User: The target is a lipoyl-binding domain-containing protein from Lentisphaerota, and the binder is a 70-residue minibinder.
Target sequence: MITKVALPKFDANMNEGTIGKWFVAEGDMVSMGGPLVEIITDKTVFEFESPKTGILRQITAPENSVIPPGYILALIGKPEDKLPDVEEHNRGLMESYMKEKSVSIKQEKPVKKQDSGIPGKSKVRATPSAKRLAAEHKLDLSEIQAMFDVEVVNEKTVEQYLEKKAAKPGDK
Starting binder sequence: SREIRRLMRRFARLARRRLGFYFSDREYDRLMEEFIREYAPHLSPRDRRELIFQMEAYRNQLRYMREINQ
Structures and binding effects here are all computed, not measured, so experiments might show something different. Round one swaps methionine 65 to alanine. In the starting parent, Met65 on the binder's helix 3 lies against the target's Glu49 and Pro51. What happens?

Advisor: The modelled interaction gets much weaker, and the parent stays. The model no longer settles on a trustworthy way of docking, so there are no new contacts to read. A likely reason is size: alanine is too short to replace methionine's greasy reach.

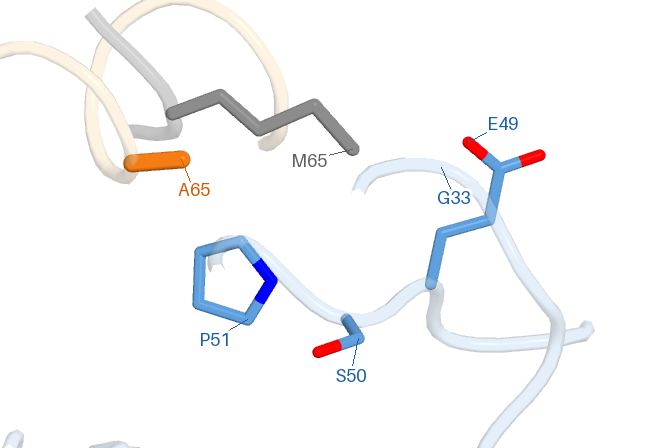
Methionine 65 to alanine, with the variant laid onto the parent's pose: old side chain gray, new one orange, and the target's Gly33, Glu49, Ser50 and Pro51 blue. Each close-up shows one of several predicted models, with close polar atoms joined by dashes; the description keeps to bonds found in a majority of the models.

User: Next, three swaps together: alanine 12 to lysine, tyrosine 64 to glutamate and asparagine 69 to tyrosine. Ala12, on helix 1, only just reaches the target's Glu49. Tyr64 hydrogen-bonds to the backbone of the target's Ala6 and lies on its Pro8, Phe48 and Pro51. Asn69 hydrogen-bonds to the target's Lys52 and to the backbone of Pro51.

Advisor: This comes out far behind in the prediction, again without a dependable pose, so the parent is unchanged. The round can't say which swap does the harm. One plausible contributor is glutamate 64, which puts a charge where an aromatic ring had covered a largely greasy patch.

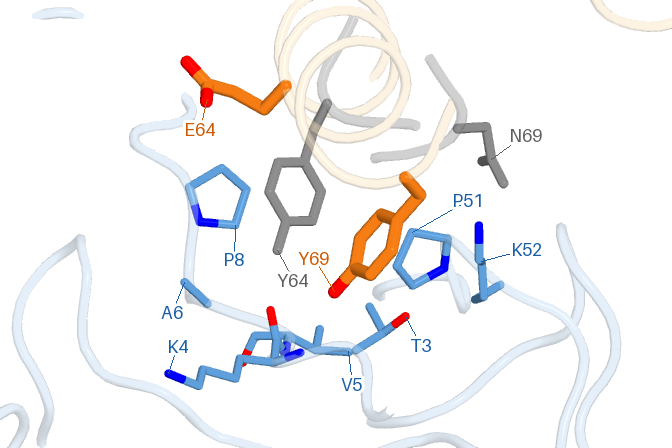
Tyrosine 64 to glutamate and asparagine 69 to tyrosine, with the variant laid onto the parent's pose near the target's Ala6, Pro8, Pro51 and Lys52.

User: What about alanine 57 to glycine, alone? Ala57 sits on helix 3 against the target's Phe10 and Phe46.

Advisor: Predicted affinity is higher, and the glycine version becomes the parent. Oddly, Gly57 makes less contact, just grazing those two phenylalanines. The contacts don't explain the gain; perhaps a smaller residue simply lets the helix sit more comfortably there.

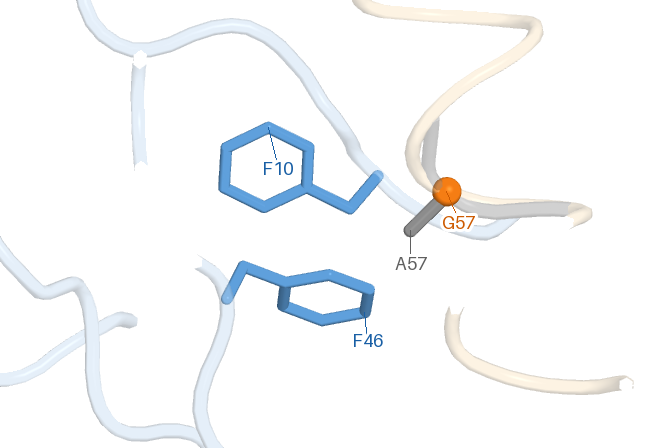
Alanine 57 to glycine, with the old binder laid onto the new pose beside the target's Phe10 and Phe46.

User: Now helix 1 takes three swaps: arginine 5 to glutamate, alanine 12 to proline and arginine 16 to tyrosine. Arg5 forms salt bridges with the target's Glu38 and Glu47. Ala12 is at the edge of Glu49, while Arg16 pairs with Glu49 and rests on Gly33.

Advisor: Far behind in the prediction, with no reliable docking, so the glycine 57 parent stands. The swaps can't be separated, but charge offers a likely reason: glutamate 5 would face two target glutamates, and tyrosine 16 can't form a salt bridge.

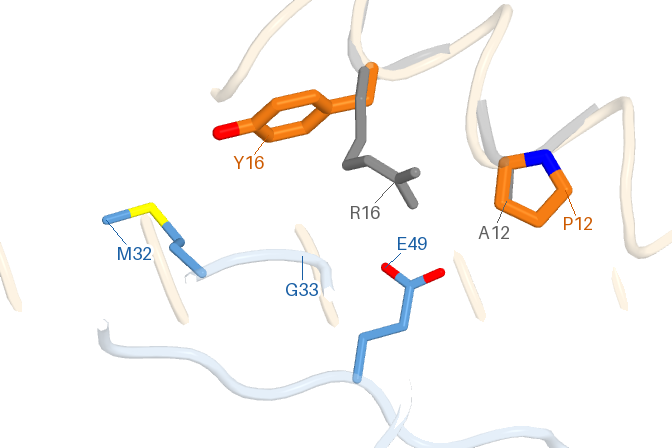
Alanine 12 to proline and arginine 16 to tyrosine, with the variant laid onto the parent's pose near the target's Met32, Gly33 and Glu49.

User: Position 69 again, by itself this time: asparagine 69 to tryptophan. In this parent, Asn69 touches the target's Met32 as well as hydrogen-bonding to Lys52 and the Pro51 backbone.

Advisor: The modelled interaction is much weaker, and the parent is kept. Trp69 still rests on Met32, but both hydrogen bonds vanish. Nearby, the binder's Tyr64 loses Pro51 and its Ile68 loses Thr3. The big aromatic side chain probably can't stand in for asparagine's compact, polar one.

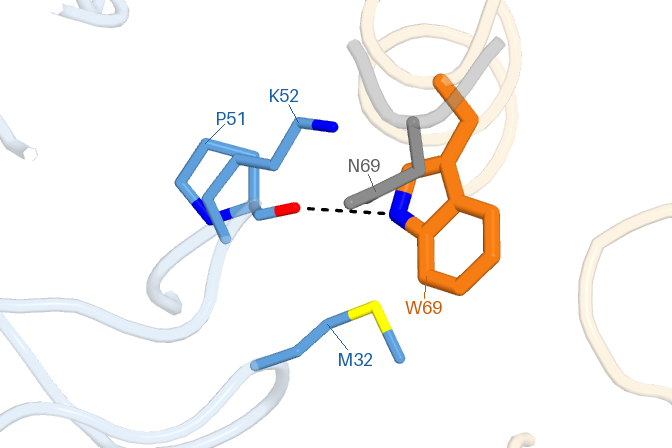
Asparagine 69 to tryptophan, near the target's Met32, Pro51 and Lys52.

User: And tyrosine 58 to isoleucine? Tyr58 both hydrogen-bonds to the target's Glu49 and lies against it.

Advisor: Predicted affinity drops a long way, so the parent carries on. Ile58 turns to the target's Phe46 and leaves Glu49 without that hydrogen bond, which an isoleucine side chain has no polar group to make. The binder's Gln61 gains contact with Glu49 but loses Phe10 and its bond to the Glu47 backbone, and Phe53 comes away from Phe46.

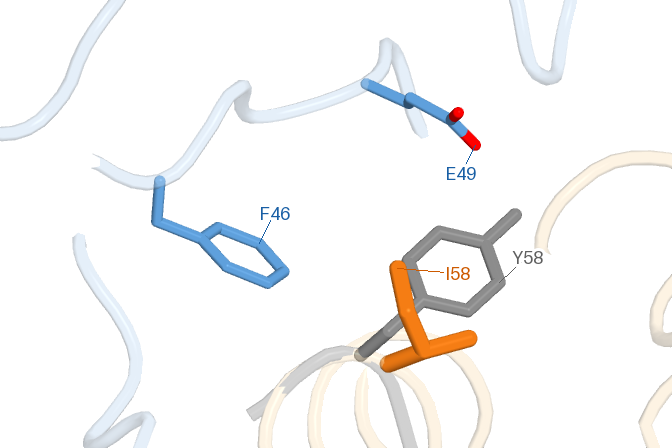
Tyrosine 58 to isoleucine, beside the target's Phe46 and Glu49.

User: Three at once: alanine 12 to serine, phenylalanine 21 to leucine and glutamine 54 to asparagine. Ala12 is still only near Glu49. Phe21, in a loop, sits on the target's Met32. Gln54 hydrogen-bonds to Thr44 and lies over Thr44 and Phe46.

Advisor: The trio comes out ahead in the prediction and becomes the new parent. Ser12 now hydrogen-bonds to Glu49, as its small polar side chain allows. Asn54 keeps its hydrogen bond to Thr44 but gives up the packing, and Leu21 is only marginally in touch with Met32. Elsewhere, Arg5 gains packing against Glu47 while the binder's Glu50 loses a hydrogen bond to Thr44. The new serine bond may help, but no single swap can claim the gain.

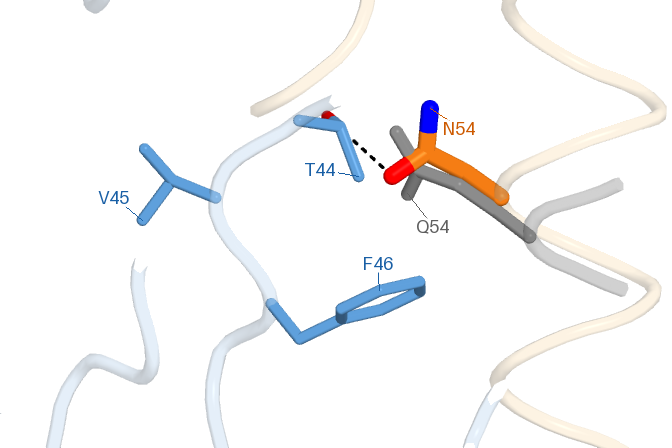
Glutamine 54 to asparagine, near the target's Thr44, Val45 and Phe46.

User: Then arginine 5 to aspartate, arginine 16 to alanine and glutamate 56 to phenylalanine. Arg5 bridges the target's Glu38 and Glu47. Arg16 bridges Glu49, rests on Gly33 and hydrogen-bonds to that glycine's backbone. Glu56 is just within reach of Phe10.

Advisor: Much lower predicted affinity, and the model finds no pose worth trusting. The parent remains. Two positive charges facing target glutamates are gone, one replaced by a negative charge, which probably matters, though the three effects stay tangled.

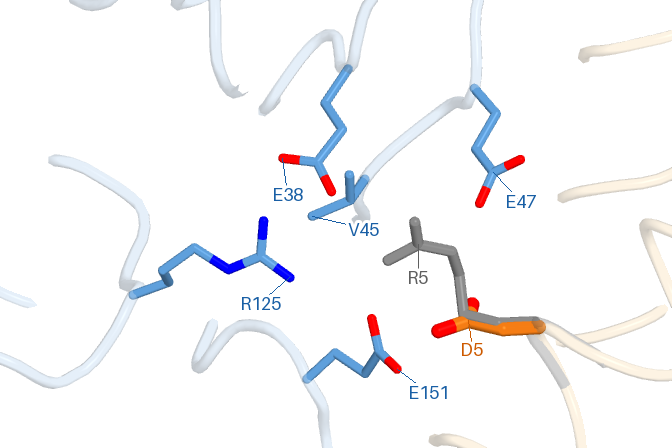
Arginine 5 to aspartate, with the variant laid onto the parent's pose near the target's Glu38, Val45, Glu47, Arg125 and Glu151.

User: Helix 3 next: phenylalanine 53 to tyrosine with glutamate 56 to arginine. Phe53 lies across the target's Asp11, Lys43, Thr44 and Phe46, and Glu56 is still at the fringe of Phe10.

Advisor: The pair comes out ahead in the prediction, and it is carried forward as the parent. Tyr53 holds all four of the old contacts and adds a hydrogen bond to Asp11; Arg56 stays at the fringe. The added hydroxyl is a reasonable explanation, but the swaps were made together, so that is only an inference.

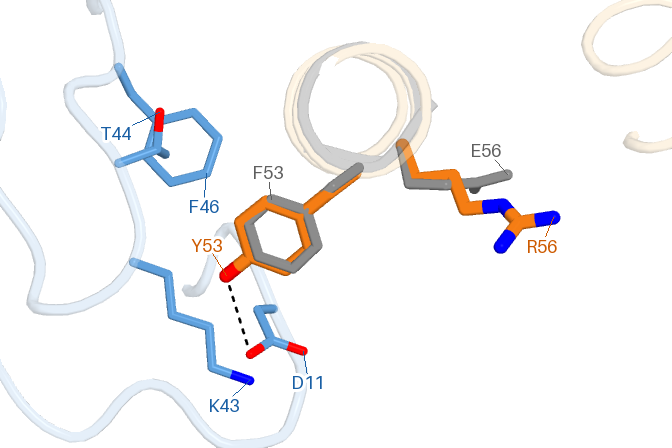
Phenylalanine 53 to tyrosine and glutamate 56 to arginine, near the target's Asp11, Lys43, Thr44 and Phe46.

User: Arginine 16 to lysine plus tyrosine 64 to glycine: how does that fare? Arg16 still has its Glu49 salt bridge and its Gly33 contacts. Tyr64 still bonds to the Ala6 backbone and covers Pro8, Phe48 and Pro51.

Advisor: It falls far behind in the prediction, leaving the parent in place. Lys16 reproduces every contact Arg16 had. Gly64, with no side chain, holds nothing steadily, and the binder's Gln61 loses its bond to the Glu47 backbone. The missing ring at 64 looks the likelier cause, though neither swap is isolated.

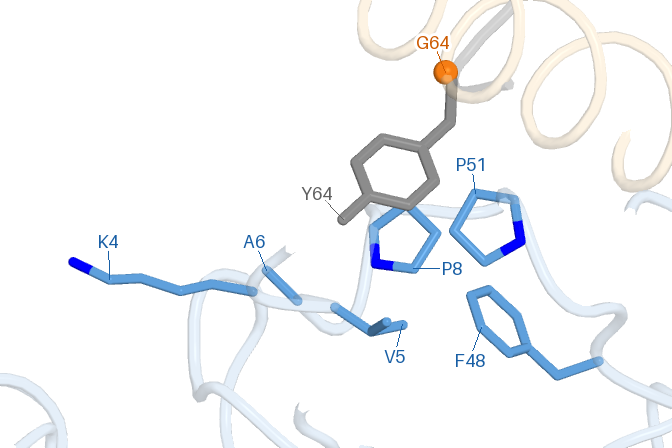
Tyrosine 64 to glycine, near the target's Lys4, Val5, Ala6, Pro8, Phe48 and Pro51.

User: A single swap now, arginine 56 to lysine. Arg56 has only a slight contact with the target's Phe10.

Advisor: Predicted affinity is essentially level, so the parent is retained. Lys56 has the same slight contact and the same positive charge, which fits the lack of change.

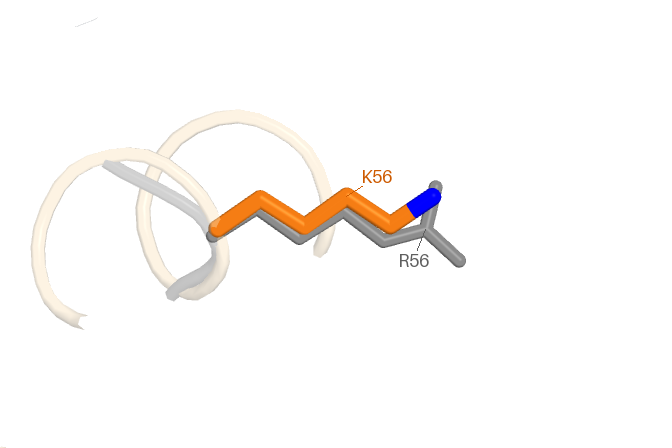
Arginine 56 to lysine, at a spot where no target residue is close enough to be drawn.

User: Asparagine 54 to glutamate and glycine 57 to tryptophan come together. Asn54 hydrogen-bonds to and rests on the target's Thr44; Gly57 skims Phe10 and Phe46.

Advisor: Despite new contacts, the modelled interaction gets much weaker, and the parent holds. Trp57 spreads over the target's Phe10, Phe46, Glu47 and Phe48, and Glu54 keeps its hydrogen bond but not its packing. Meanwhile the binder's Arg9 loses packing on Glu47 and Tyr53 loses it on Asp11. Tryptophan's bulk may disturb its neighbours, though glutamate 54 could share the blame.

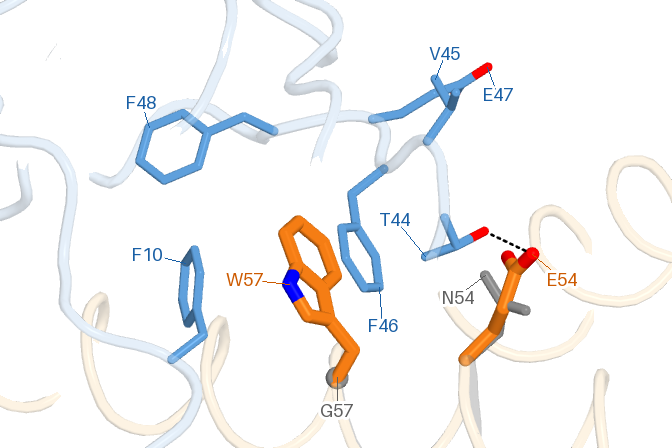
Asparagine 54 to glutamate and glycine 57 to tryptophan, with the old binder laid onto the new pose near the target's Phe10, Thr44, Phe46 and Phe48.

User: Arginine 5 to glutamine, glutamine 61 to asparagine and isoleucine 68 to tryptophan? Arg5 has its two salt bridges, though the target's like-charged Arg125 is close by. Gln61 lies on Phe10 and Phe48 and hydrogen-bonds to the backbones of Glu47 and Glu49. Ile68 sits on Pro51.

Advisor: Far behind in the prediction; the parent stays. Gln5, being uncharged, loses both salt bridges. Asn61 keeps the Glu49 backbone bond but not the Glu47 one, and shifts its packing to Phe46, Phe48 and Glu49. Trp68 touches Thr3 and Pro51, and its own backbone bonds to Lys52. Some neighbours gain contacts and others lose them, so the losing swap can't be singled out.

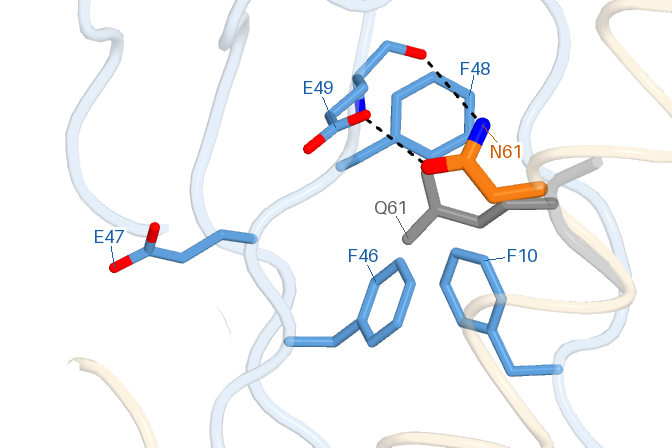
Glutamine 61 to asparagine, near the target's Phe10, Phe46, Glu47, Phe48 and Glu49.

User: Try tyrosine 53 to glutamate with arginine 56 to tyrosine. Tyr53 bonds to Asp11 and covers Lys43, Thr44 and Phe46 too; Arg56 remains marginal.

Advisor: Predicted affinity is far lower, and the parent survives. Glu53 has only a faint contact with Lys43, while Tyr56 is as marginal as before. On helix 1, Ser12 loses its bond to Glu49 and Arg16 its bond to the Gly33 backbone, and Arg5 loses packing on Glu47. Glutamate lacks the ring and carries the same charge as Asp11, a probable but not isolated cause.

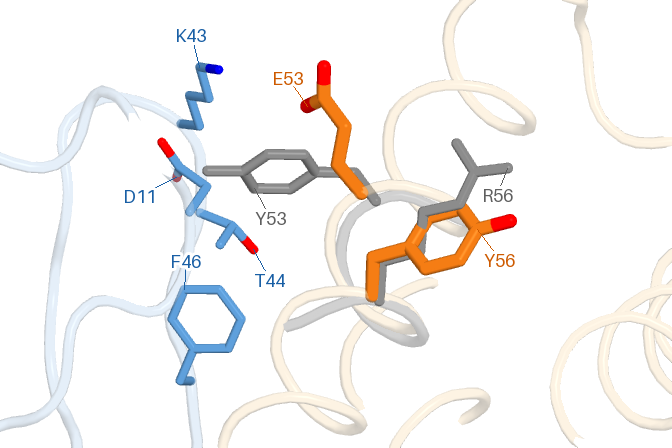
Tyrosine 53 to glutamate and arginine 56 to tyrosine, near the target's Asp11, Lys43, Thr44 and Phe46.

User: Arginine 5 to valine and tyrosine 64 to glutamine: what do they do, given the salt bridges at 5 and the bond and broad packing at 64?

Advisor: Together they come out far behind in the prediction, and the parent is untouched. Val5 has no charge and merely brushes Glu47. Gln64 keeps the Ala6 backbone bond and Pro8 but loses Phe48 and Pro51. Either loss, of charge or of ring, could contribute.

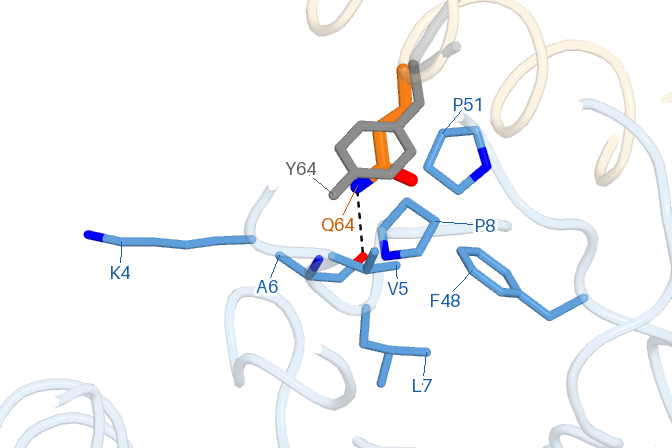
Tyrosine 64 to glutamine, near the target's Ala6, Pro8, Phe48 and Pro51.

User: Arginine 2 to leucine with glutamate 50 to methionine? Arg2 has no steady contact with the target, and Glu50 is only loosely near Thr44.

Advisor: There is no real change in the prediction, so the parent is kept. Leu2 touches nothing steadily, and Met50 is loosely near Lys43 and Thr44. Neither position seems to carry much of the modelled interface.

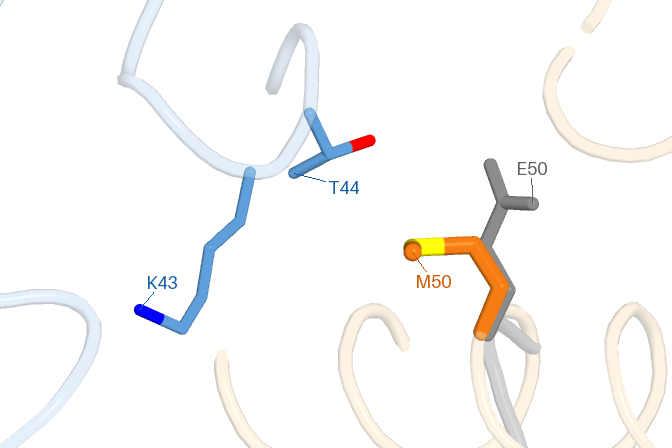
Glutamate 50 to methionine, near the target's Lys43 and Thr44.

User: So which design is the overall best, and what does this target want from a binder?

Advisor: The best is the parent set in the round that swapped positions 53 and 56. It combines glycine 57, serine 12, leucine 21, asparagine 54, tyrosine 53 and arginine 56, and its predicted affinity is far higher than the starting design's.
Final binder sequence: SREIRRLMRRFSRLARRRLGLYFSDREYDRLMEEFIREYAPHLSPRDRRELIYNMRGYRNQLRYMREINQ

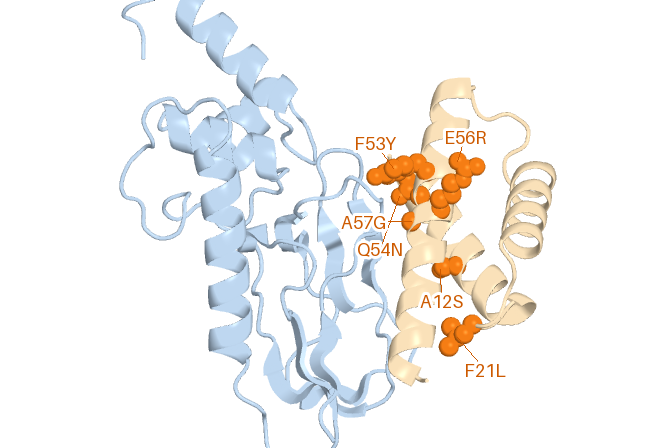
The whole final complex, target pale blue and binder pale orange, with the side chains that differ from the start as orange spheres.

User: And the lessons?

Advisor: The predictions favor positive charge on helix 1, facing the target's Glu38, Glu47 and Glu49. Arg5 fills that role, and every round replacing it with an acidic or neutral residue falls far behind, though always alongside other swaps. Arg16 plays a similar part; lysine copies its contacts, but its effect was never isolated. A small polar serine at 12 suits Glu49.

On helix 3, the clearest evidence comes from single swaps: keep Met65's length, Tyr58's polar ring and Asn69's compact amide, and prefer glycine to alanine at 57. Tyr64 seems to need its aromatic ring over Pro8, Phe48 and Pro51, and tyrosine looks good at 53 beside Asp11, but both conclusions rest on combined swaps.

Avoid acids facing the target's acidic residues, and bulk at 57 or 69. More contact doesn't guarantee a better prediction, as tryptophan 57 suggests. Position 56 accepts arginine or lysine equally, and 2 and 50 look tolerant, so they are freer places to vary.